Mutating a minibinder against a Verrucomicrobium type III secretion system chaperone

The binder covers the exposed edge of a β-sheet on this type III secretion system chaperone from Verrucomicrobium, along with the adjoining sheet face and nearby loops. The surface is largely hydrophobic, with acidic and amide side chains around its rim. All structures here are predicted, and every outcome reflects a computed assessment of the interface, not a measurement.

The target sequence is MDLHEHVNQMLASVSATLGLTGGSAFNLDEGNECIIALEQNLMFMFYLEESTHSLIINLPIAPLPAGPERQEVLMELMAGNYCWNRTEGGTFGFDENTGFLCLNYLVPLPLDPPSQIKGIVEKLADVVAHWRRELPTLAEPWEDTPTPESASFPMLRV

The 83-residue starting binder is SLEELMKKVKKEVPVLMPEEEFDDEIFIHFLMQRFGVKDVRVEIVEEGDIVRKYYDEETGKLLAFIVRNEDGTYTLYVLDKNN

The two are predicted to dock like this:
């Protein structure tokens, strides 16, 4: 099987769903990548990993917060990864070089029919959109219910 | 010039959102990852059809730029690492 041709069939089948209307090639480049940036700051990065017969899809989500809420955010993401409970089959990741949270999804090839990629792309976009809304709420107090244990937090130093 | 810059382009990324919706943070992190740099500076410009330029903050080297296409969409052009 020609994996490049198969992936290009998958990408062609989803191009209209991504908002491509023609005139632009939407296929793998010479580096086995295809990248697009869409409304609502969605960026899809598709990469053909020939050695494992897989298409990898990566979407950046948001920077990991730097403040005290960092631990809660990471714990929530790890809970979401458990049995793919809140990722629709993807996996949350962290790019330590850039400080950015990402969603990864591995598509074993061949995908039959190739058009099944359309549903995958749509659900990944929904996951990213949902978590972009959810992550800020984890960084802010949701309720004003005081607890004695929260008063024992280390004092911030200037 | 744009013609000279296009000779150095390695990758083209379609950008299908209007300019007022650009969140440069996504492009900056993408470029940081691709070039292995610690920080990227964005310059908002109007140099013909060029509307954004992205530079390695440390070296000042141009990494990428965004061009307004005739159909009203945009393209992010990413330069070769070896320039």
């Amino acid at each position: 099987m020609d994996l490049h041709e198969h992936v290009n069939q998958m990408l062609a089948s989803v191009s209209a769903t991504l908002g491509l209307t023609g005139g632009s090639a939407f296929n793998l480049d010479e580096g086995n990548e295809c990248i697009i940036a869409l409304e609502q700051n969605l960026m899809f990065m598709f990469y053909l990993e020939e050695s494992t017969h897989s298409l990898i899809i990566n979407l950046p989500i948001a920077p990991l917060p730097a403040g005290p809420e960092r631990q809660e955010v990471l714990m929530e993401l790890m809970a979401g990864n458990y049995c793919w409970n809140r990722t629709e089959g993807g996996t949350f990741g962290f790019d330590e070089n850039t400080g950015f949270l990402c969603l990864n999804y591995l598509v074993p090839l061949p995908l039959d029919p190739p058009s099944q990629i359309k549903g995958i792309v749509e659900k990944l976009a929904d996951v990213v959109a949902h978590w972009r809304r959810e992550l800020p709420t984890l960084a802010e107090p949701w309720e004003d219910t005081p607890t004695p244990e929260s008063a024992s937090f280390p004092m911030l130093r200037v | 010039s744009l013609e000279e810059l296009m000779k150095k382009v390695k990758k083209e990324v379609p950008v299908l959102m209007p300019e007022e919706e650009f969140d440069d943070e996504i492009f900056i992190h993408f470029l940081m990852q691709r070039f292995g740099v610690k920080d990227v500076r964005v310059e908002i410009v109007e140099e013909g059809d060029i509307v954004r330029k992205y530079y390695d903050e440390e070296t000042g080297k141009l990494l990428a730029f965004i061009v307004r296409n005739e159909d009203g969409t945009y393209t992010l052009y990413v330069l070769d690492k070896n320039n």

The binder's first strand runs along target I35 to A37, with P14 and the following loop's L16 making backbone hydrogen bonds to A37. Its second helix lays I26, F27 and F30 over target M43 and its neighbors. Binder K11 forms salt bridges with target D29 and E33, and binder R34 with target E33. Each mutant is compared with the parent, the best design up to that point.

Changing P to K at position 14, in the first strand, gives a mutant that ranks better. Proline touches target I36 and bonds to the backbone of A37. Lysine keeps both, reaches target F26 and adds a backbone hydrogen bond to I35. It has the amide hydrogen that proline lacks, which probably lets the strands pair more fully. This mutant becomes the parent.

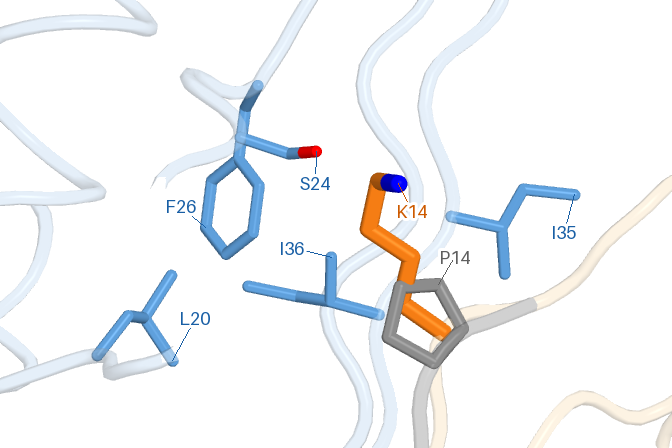
P to K at position 14 near target F26, I35 and I36, with the old side chain gray, the new one orange and target residues blue. Only one of the repeated predictions is pictured each time, with dashes for its possible hydrogen bonds; only those that persist from model to model count as bonds in the text.

L to W at position 16, together with M to S at position 32, is disfavored by the calculation. Tryptophan keeps the leucine's contacts with target L20, F26 and L38, adding I36 and a hydrogen bond to the T21 backbone. In the second helix, serine gives up the methionine's bond to target N97 and only grazes T98. Either mutation could be responsible.

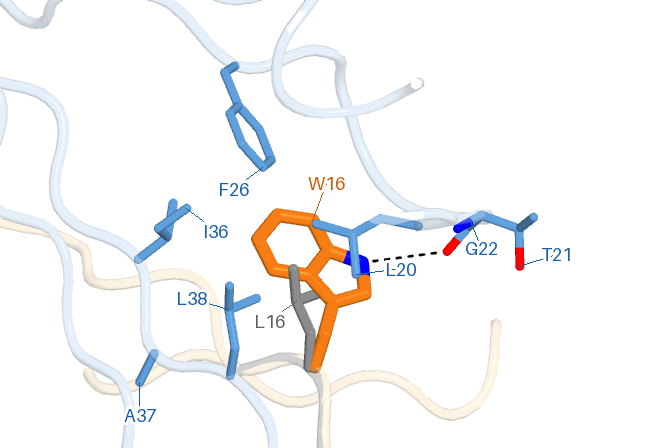
L to W at position 16, among target L20, T21, F26, I36 and L38.

With V to L at position 13, the design ranks far worse. Valine rests against target I35 and I36, whereas leucine meets only I35, and binder I26 loses target P60. A compact, β-branched residue suits a strand and seems to fit this spot more closely.

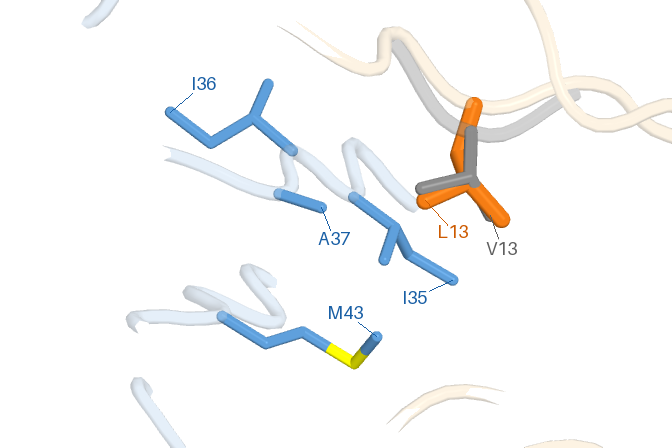
V to L at position 13, beside target I35 and I36.

The calculation strongly disfavors V to F at position 13 combined with E to L at position 21. The parent's loop residue E21 lies against target E39, like charge beside like, but the mutant cannot be placed reliably, so its contacts are unknown. The leucine result makes bulk at position 13 a plausible cause, though not an isolated one.

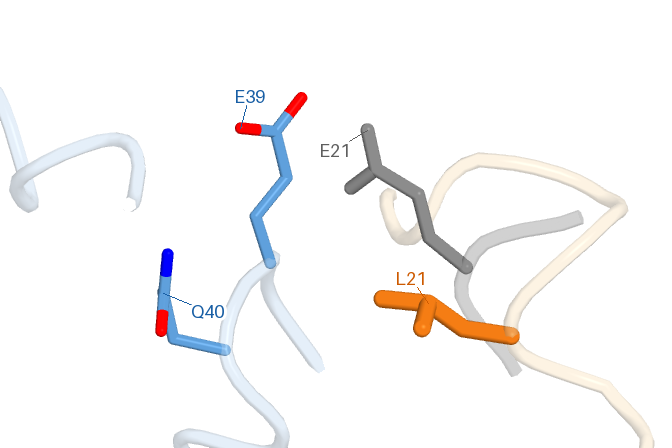
E to L at position 21, near target E39 and Q40.

Reverting K to P at position 14 while changing F to Y at position 27 leaves the ranking about the same. Proline again lacks the bond to target I35 and the contact with F26, while tyrosine covers target A37 and M43 as phenylalanine does. The tyrosine, or new loop contacts with target N41, may offset the reversion. The parent keeps K14 and F27.

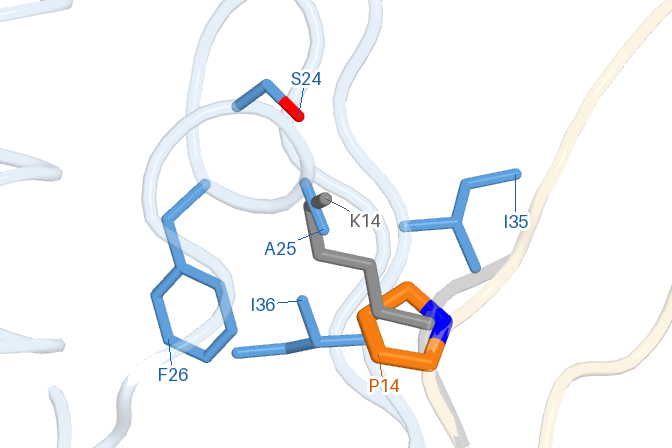
K to P at position 14, near target F26, I35 and I36.

L to F at position 16 is neither favored nor disfavored. The ring retains target L20, F26 and L38 and adds I36, while binder D23 loses a hydrogen bond to target N41. This hydrophobic patch appears to have room for a larger residue without rewarding it, and leucine stays.

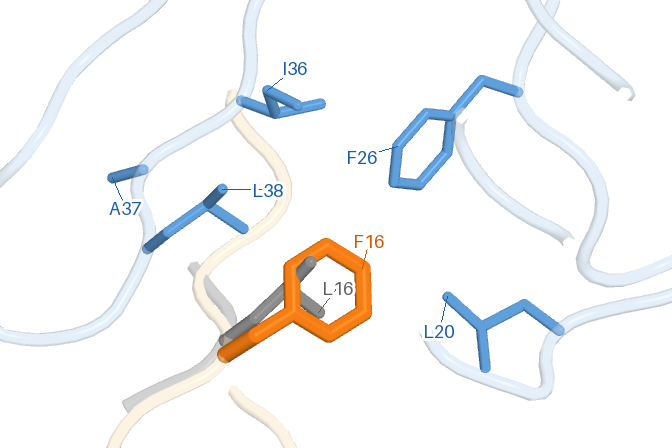
L to F at position 16, among target L20, F26, I36 and L38.

A mutant with M to K at position 17 ranks worse. In this loop, methionine spans target A37, L38 and E39, and lysine lets go of A37. No salt bridge with E39 appears, so the charge may not repay the lost nonpolar contact.

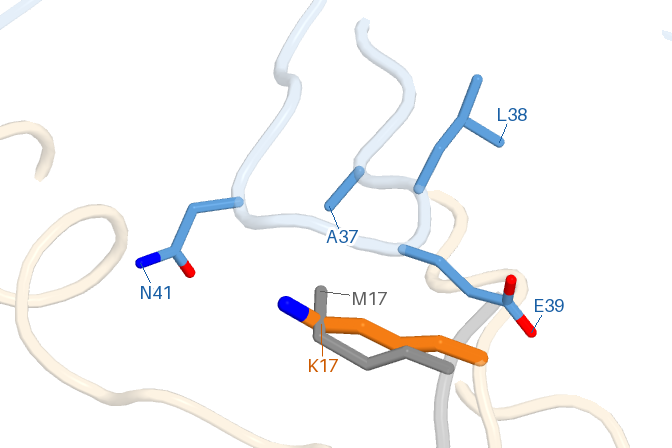
M to K at position 17, alongside target A37, L38, E39 and N41.

Pairing E to Y at position 21 with R to L at position 34 ranks far worse. Tyrosine still touches target E39, without the charge repulsion, but leucine cannot replace the arginine's salt bridge to target E33. The binder shifts, taking its D23 off target N41 and its I26 off target M43.

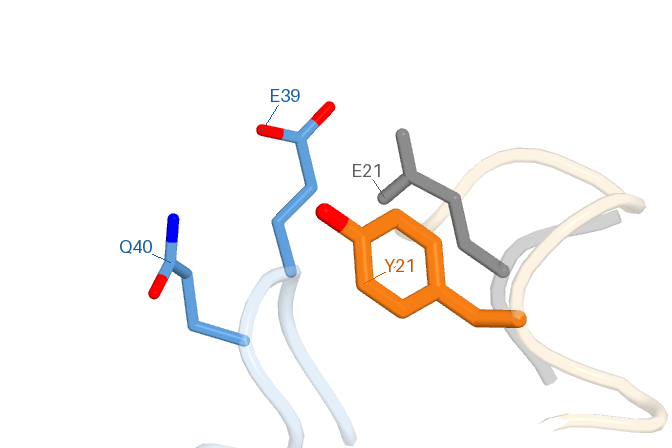
E to Y at position 21, near target E39 and Q40.

K to L at position 14 is disfavored. Leucine preserves the backbone bonds to target I35 and A37 and the contact with F26, but loses I36. Strand pairing is therefore unlikely to be the whole story here, and lysine's long, flexible chain may fit the edge better.

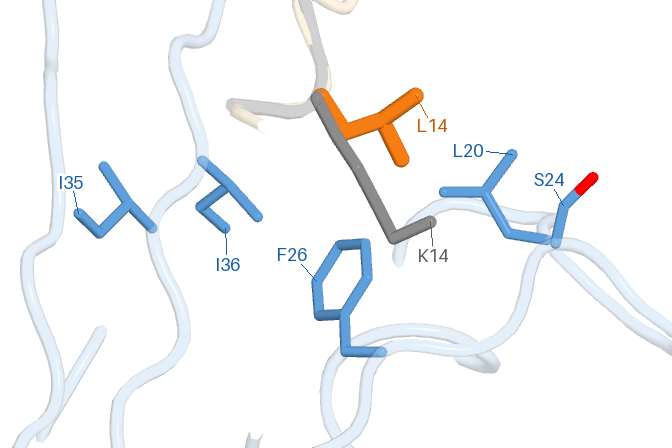
K to L at position 14, near target F26, I35 and I36.

On its own, R to Y at position 34 ranks worse. The salt bridge from the second helix to target E33 disappears, and tyrosine finds no lasting partner. Together with the earlier leucine at this position, this suggests that the positive charge matters.

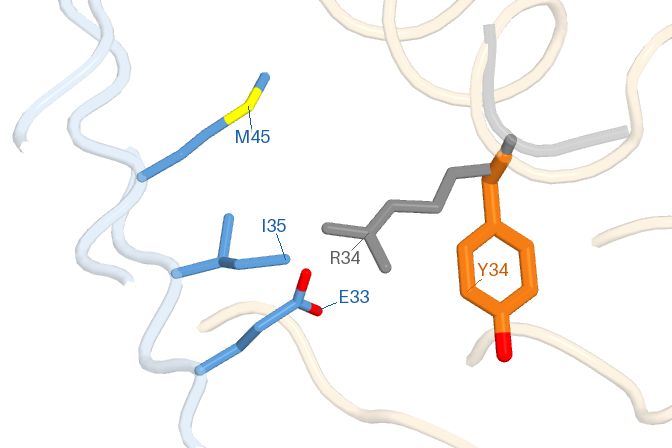
R to Y at position 34, near target E33, I35 and M45.

The ranking hardly moves for D to E at position 23. Either acid in this loop touches target N41 and hydrogen-bonds to it. Binder H29 loses its contacts with target P60 and T98 at no evident cost, and the parent retains aspartate.

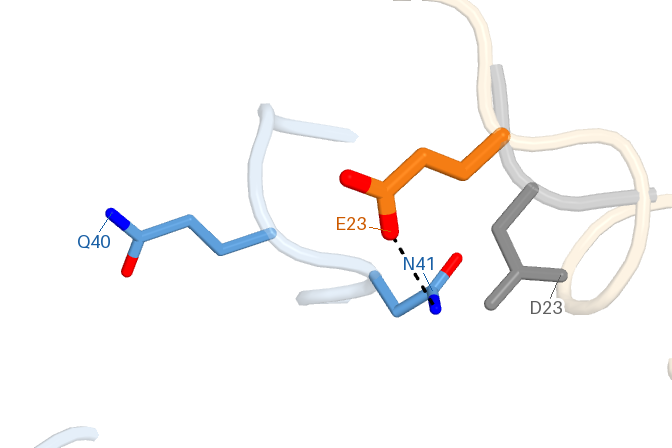
D to E at position 23, beside target Q40 and N41.

I to Y at position 26 with M to R at position 32, both in the second helix, is favored by the calculation. Isoleucine touches target N41, M43 and P60. Tyrosine trades M43 for F100 and R132 and hydrogen-bonds to R132 and the I61 backbone, its ring and hydroxyl suiting a partly polar site. Arginine stays against target T98 and bonds to the backbone of both N97 and T98, where methionine bonds only to N97. The gain cannot be divided between them, and both pass into the new parent.

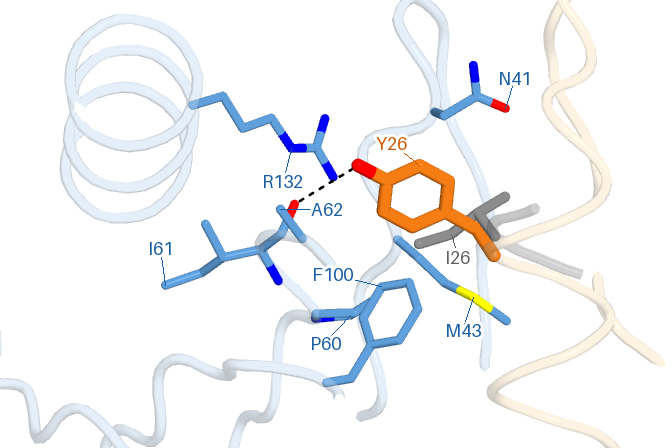
I to Y at position 26, surrounded by target N41, M43, P60, I61, F100 and R132.

Combining V to L at position 15 with R to L at position 32 ranks far worse. Valine in the first strand sits on target A37, which L15 scarcely reaches, and L32 loses the arginine's hold on target N97 and T98. The binder moves, and its K14 no longer pairs with target I35.

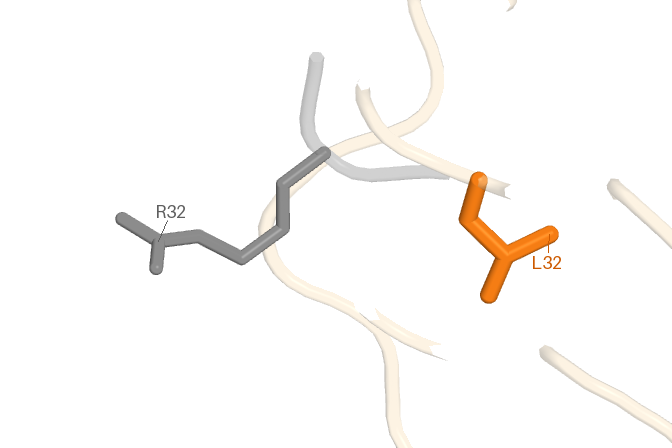
R to L at position 32, with the old binder laid onto the new pose and no target residue near enough to draw.

The single mutation R to N at position 32 is disfavored. Asparagine is polar but apparently too short to reach the backbone of target N97 and T98. Binder Y26 also loses its bond to target R132, so the arginine may help seat the whole helix.

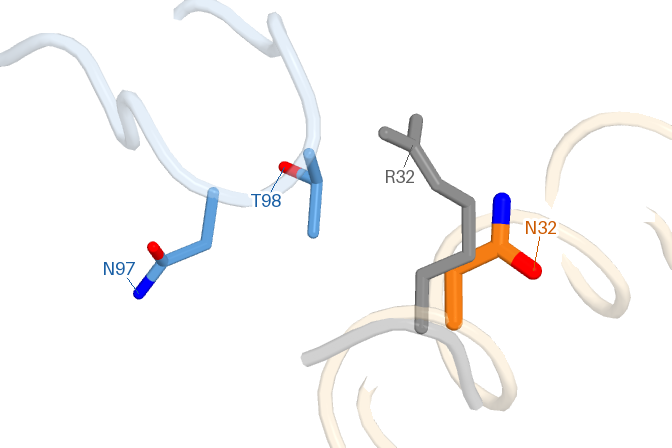
R to N at position 32, near target N97 and T98.

V to A at position 15 plus R to K at position 32 ranks far worse. Alanine makes only glancing contact with target A37, and lysine, despite its charge, does not stay on N97 or T98, which hints that the guanidinium group matters. The binder shifts and its V13 leaves target I36. Both mutants altering position 15 fall further than the one altering position 32 alone, so valine may contribute, though it is never changed separately.

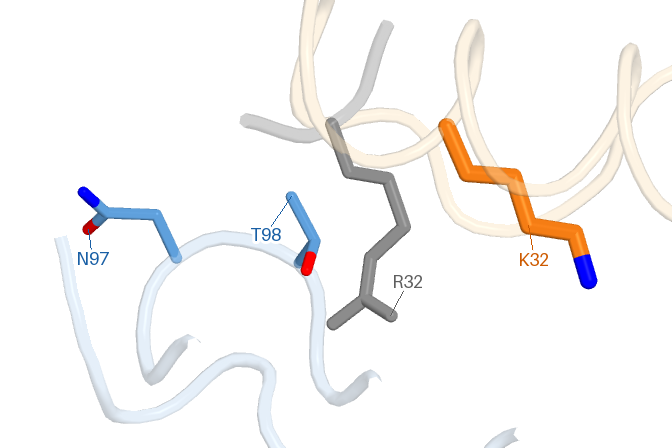
R to K at position 32, near target N97 and T98.

With E to K at position 25 and Q to R at position 33, the mutant ranks better and becomes the parent. Both lie in the second helix. Lysine touches target P63 and F100 just as glutamate does, while arginine exchanges the glutamine's hydrogen bond to target D95 for one to N58. Binder E21 also gains a bond to the backbone of target Q40. Added positive charge may suit this acidic target, but neither mutation forms a salt bridge or is tested alone.

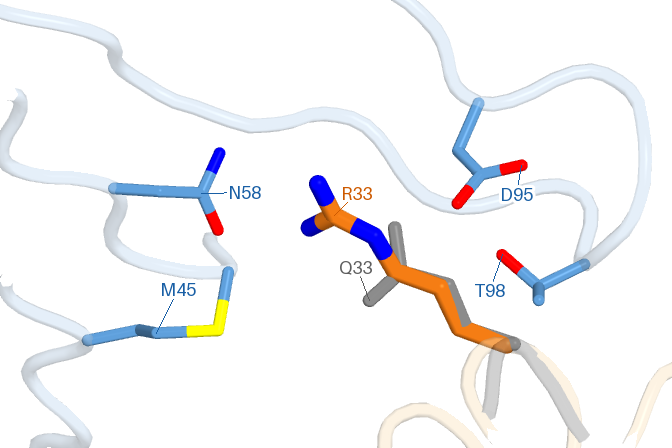
Q to R at position 33, among target M45, N58, D95 and T98.

This last mutant is the best overall. It carries K14, K25, Y26, R32 and R33, ranks far better than the start and has a confidently predicted interface.

The final sequence is SLEELMKKVKKEVKVLMPEEEFDDKYFIHFLRRRFGVKDVRVEIVEEGDIVRKYYDEETGKLLAFIVRNEDGTYTLYVLDKNN

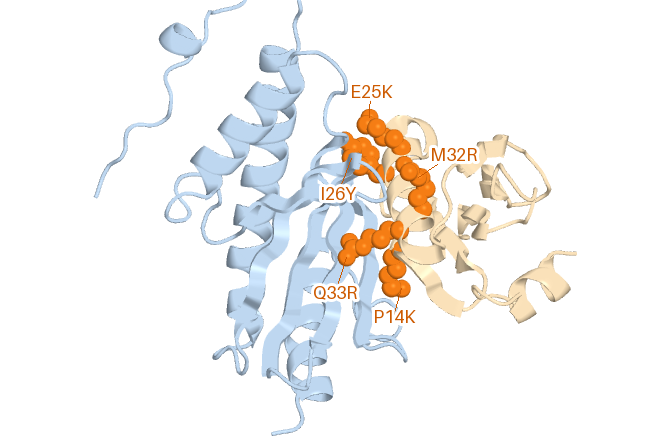
The final complex, with the target pale blue, the binder pale orange and side chains that differ from the start as orange spheres.

On this target, the predictions favor a strand paired with the backbone of I35 and A37. In the binder, that means compact valine at position 13 and probably 15, lysine at 14, leucine or phenylalanine at 16, and methionine over lysine at 17. The helix covers the sheet with aromatics at 27 and 30, although 30 is never varied. At the rim, the predictions favor arginine at 32 for the backbone of target N97 and T98, and arginine at 34 near target E33, though that salt bridge is not among the final model's contacts. Binder Y26, reaching target I61 and R132, and binder K25 and R33 are supported only as parts of double mutants. The changes to avoid are a larger residue at 13, leucine at 14, a short side chain at 32 and loss of the charge at 34.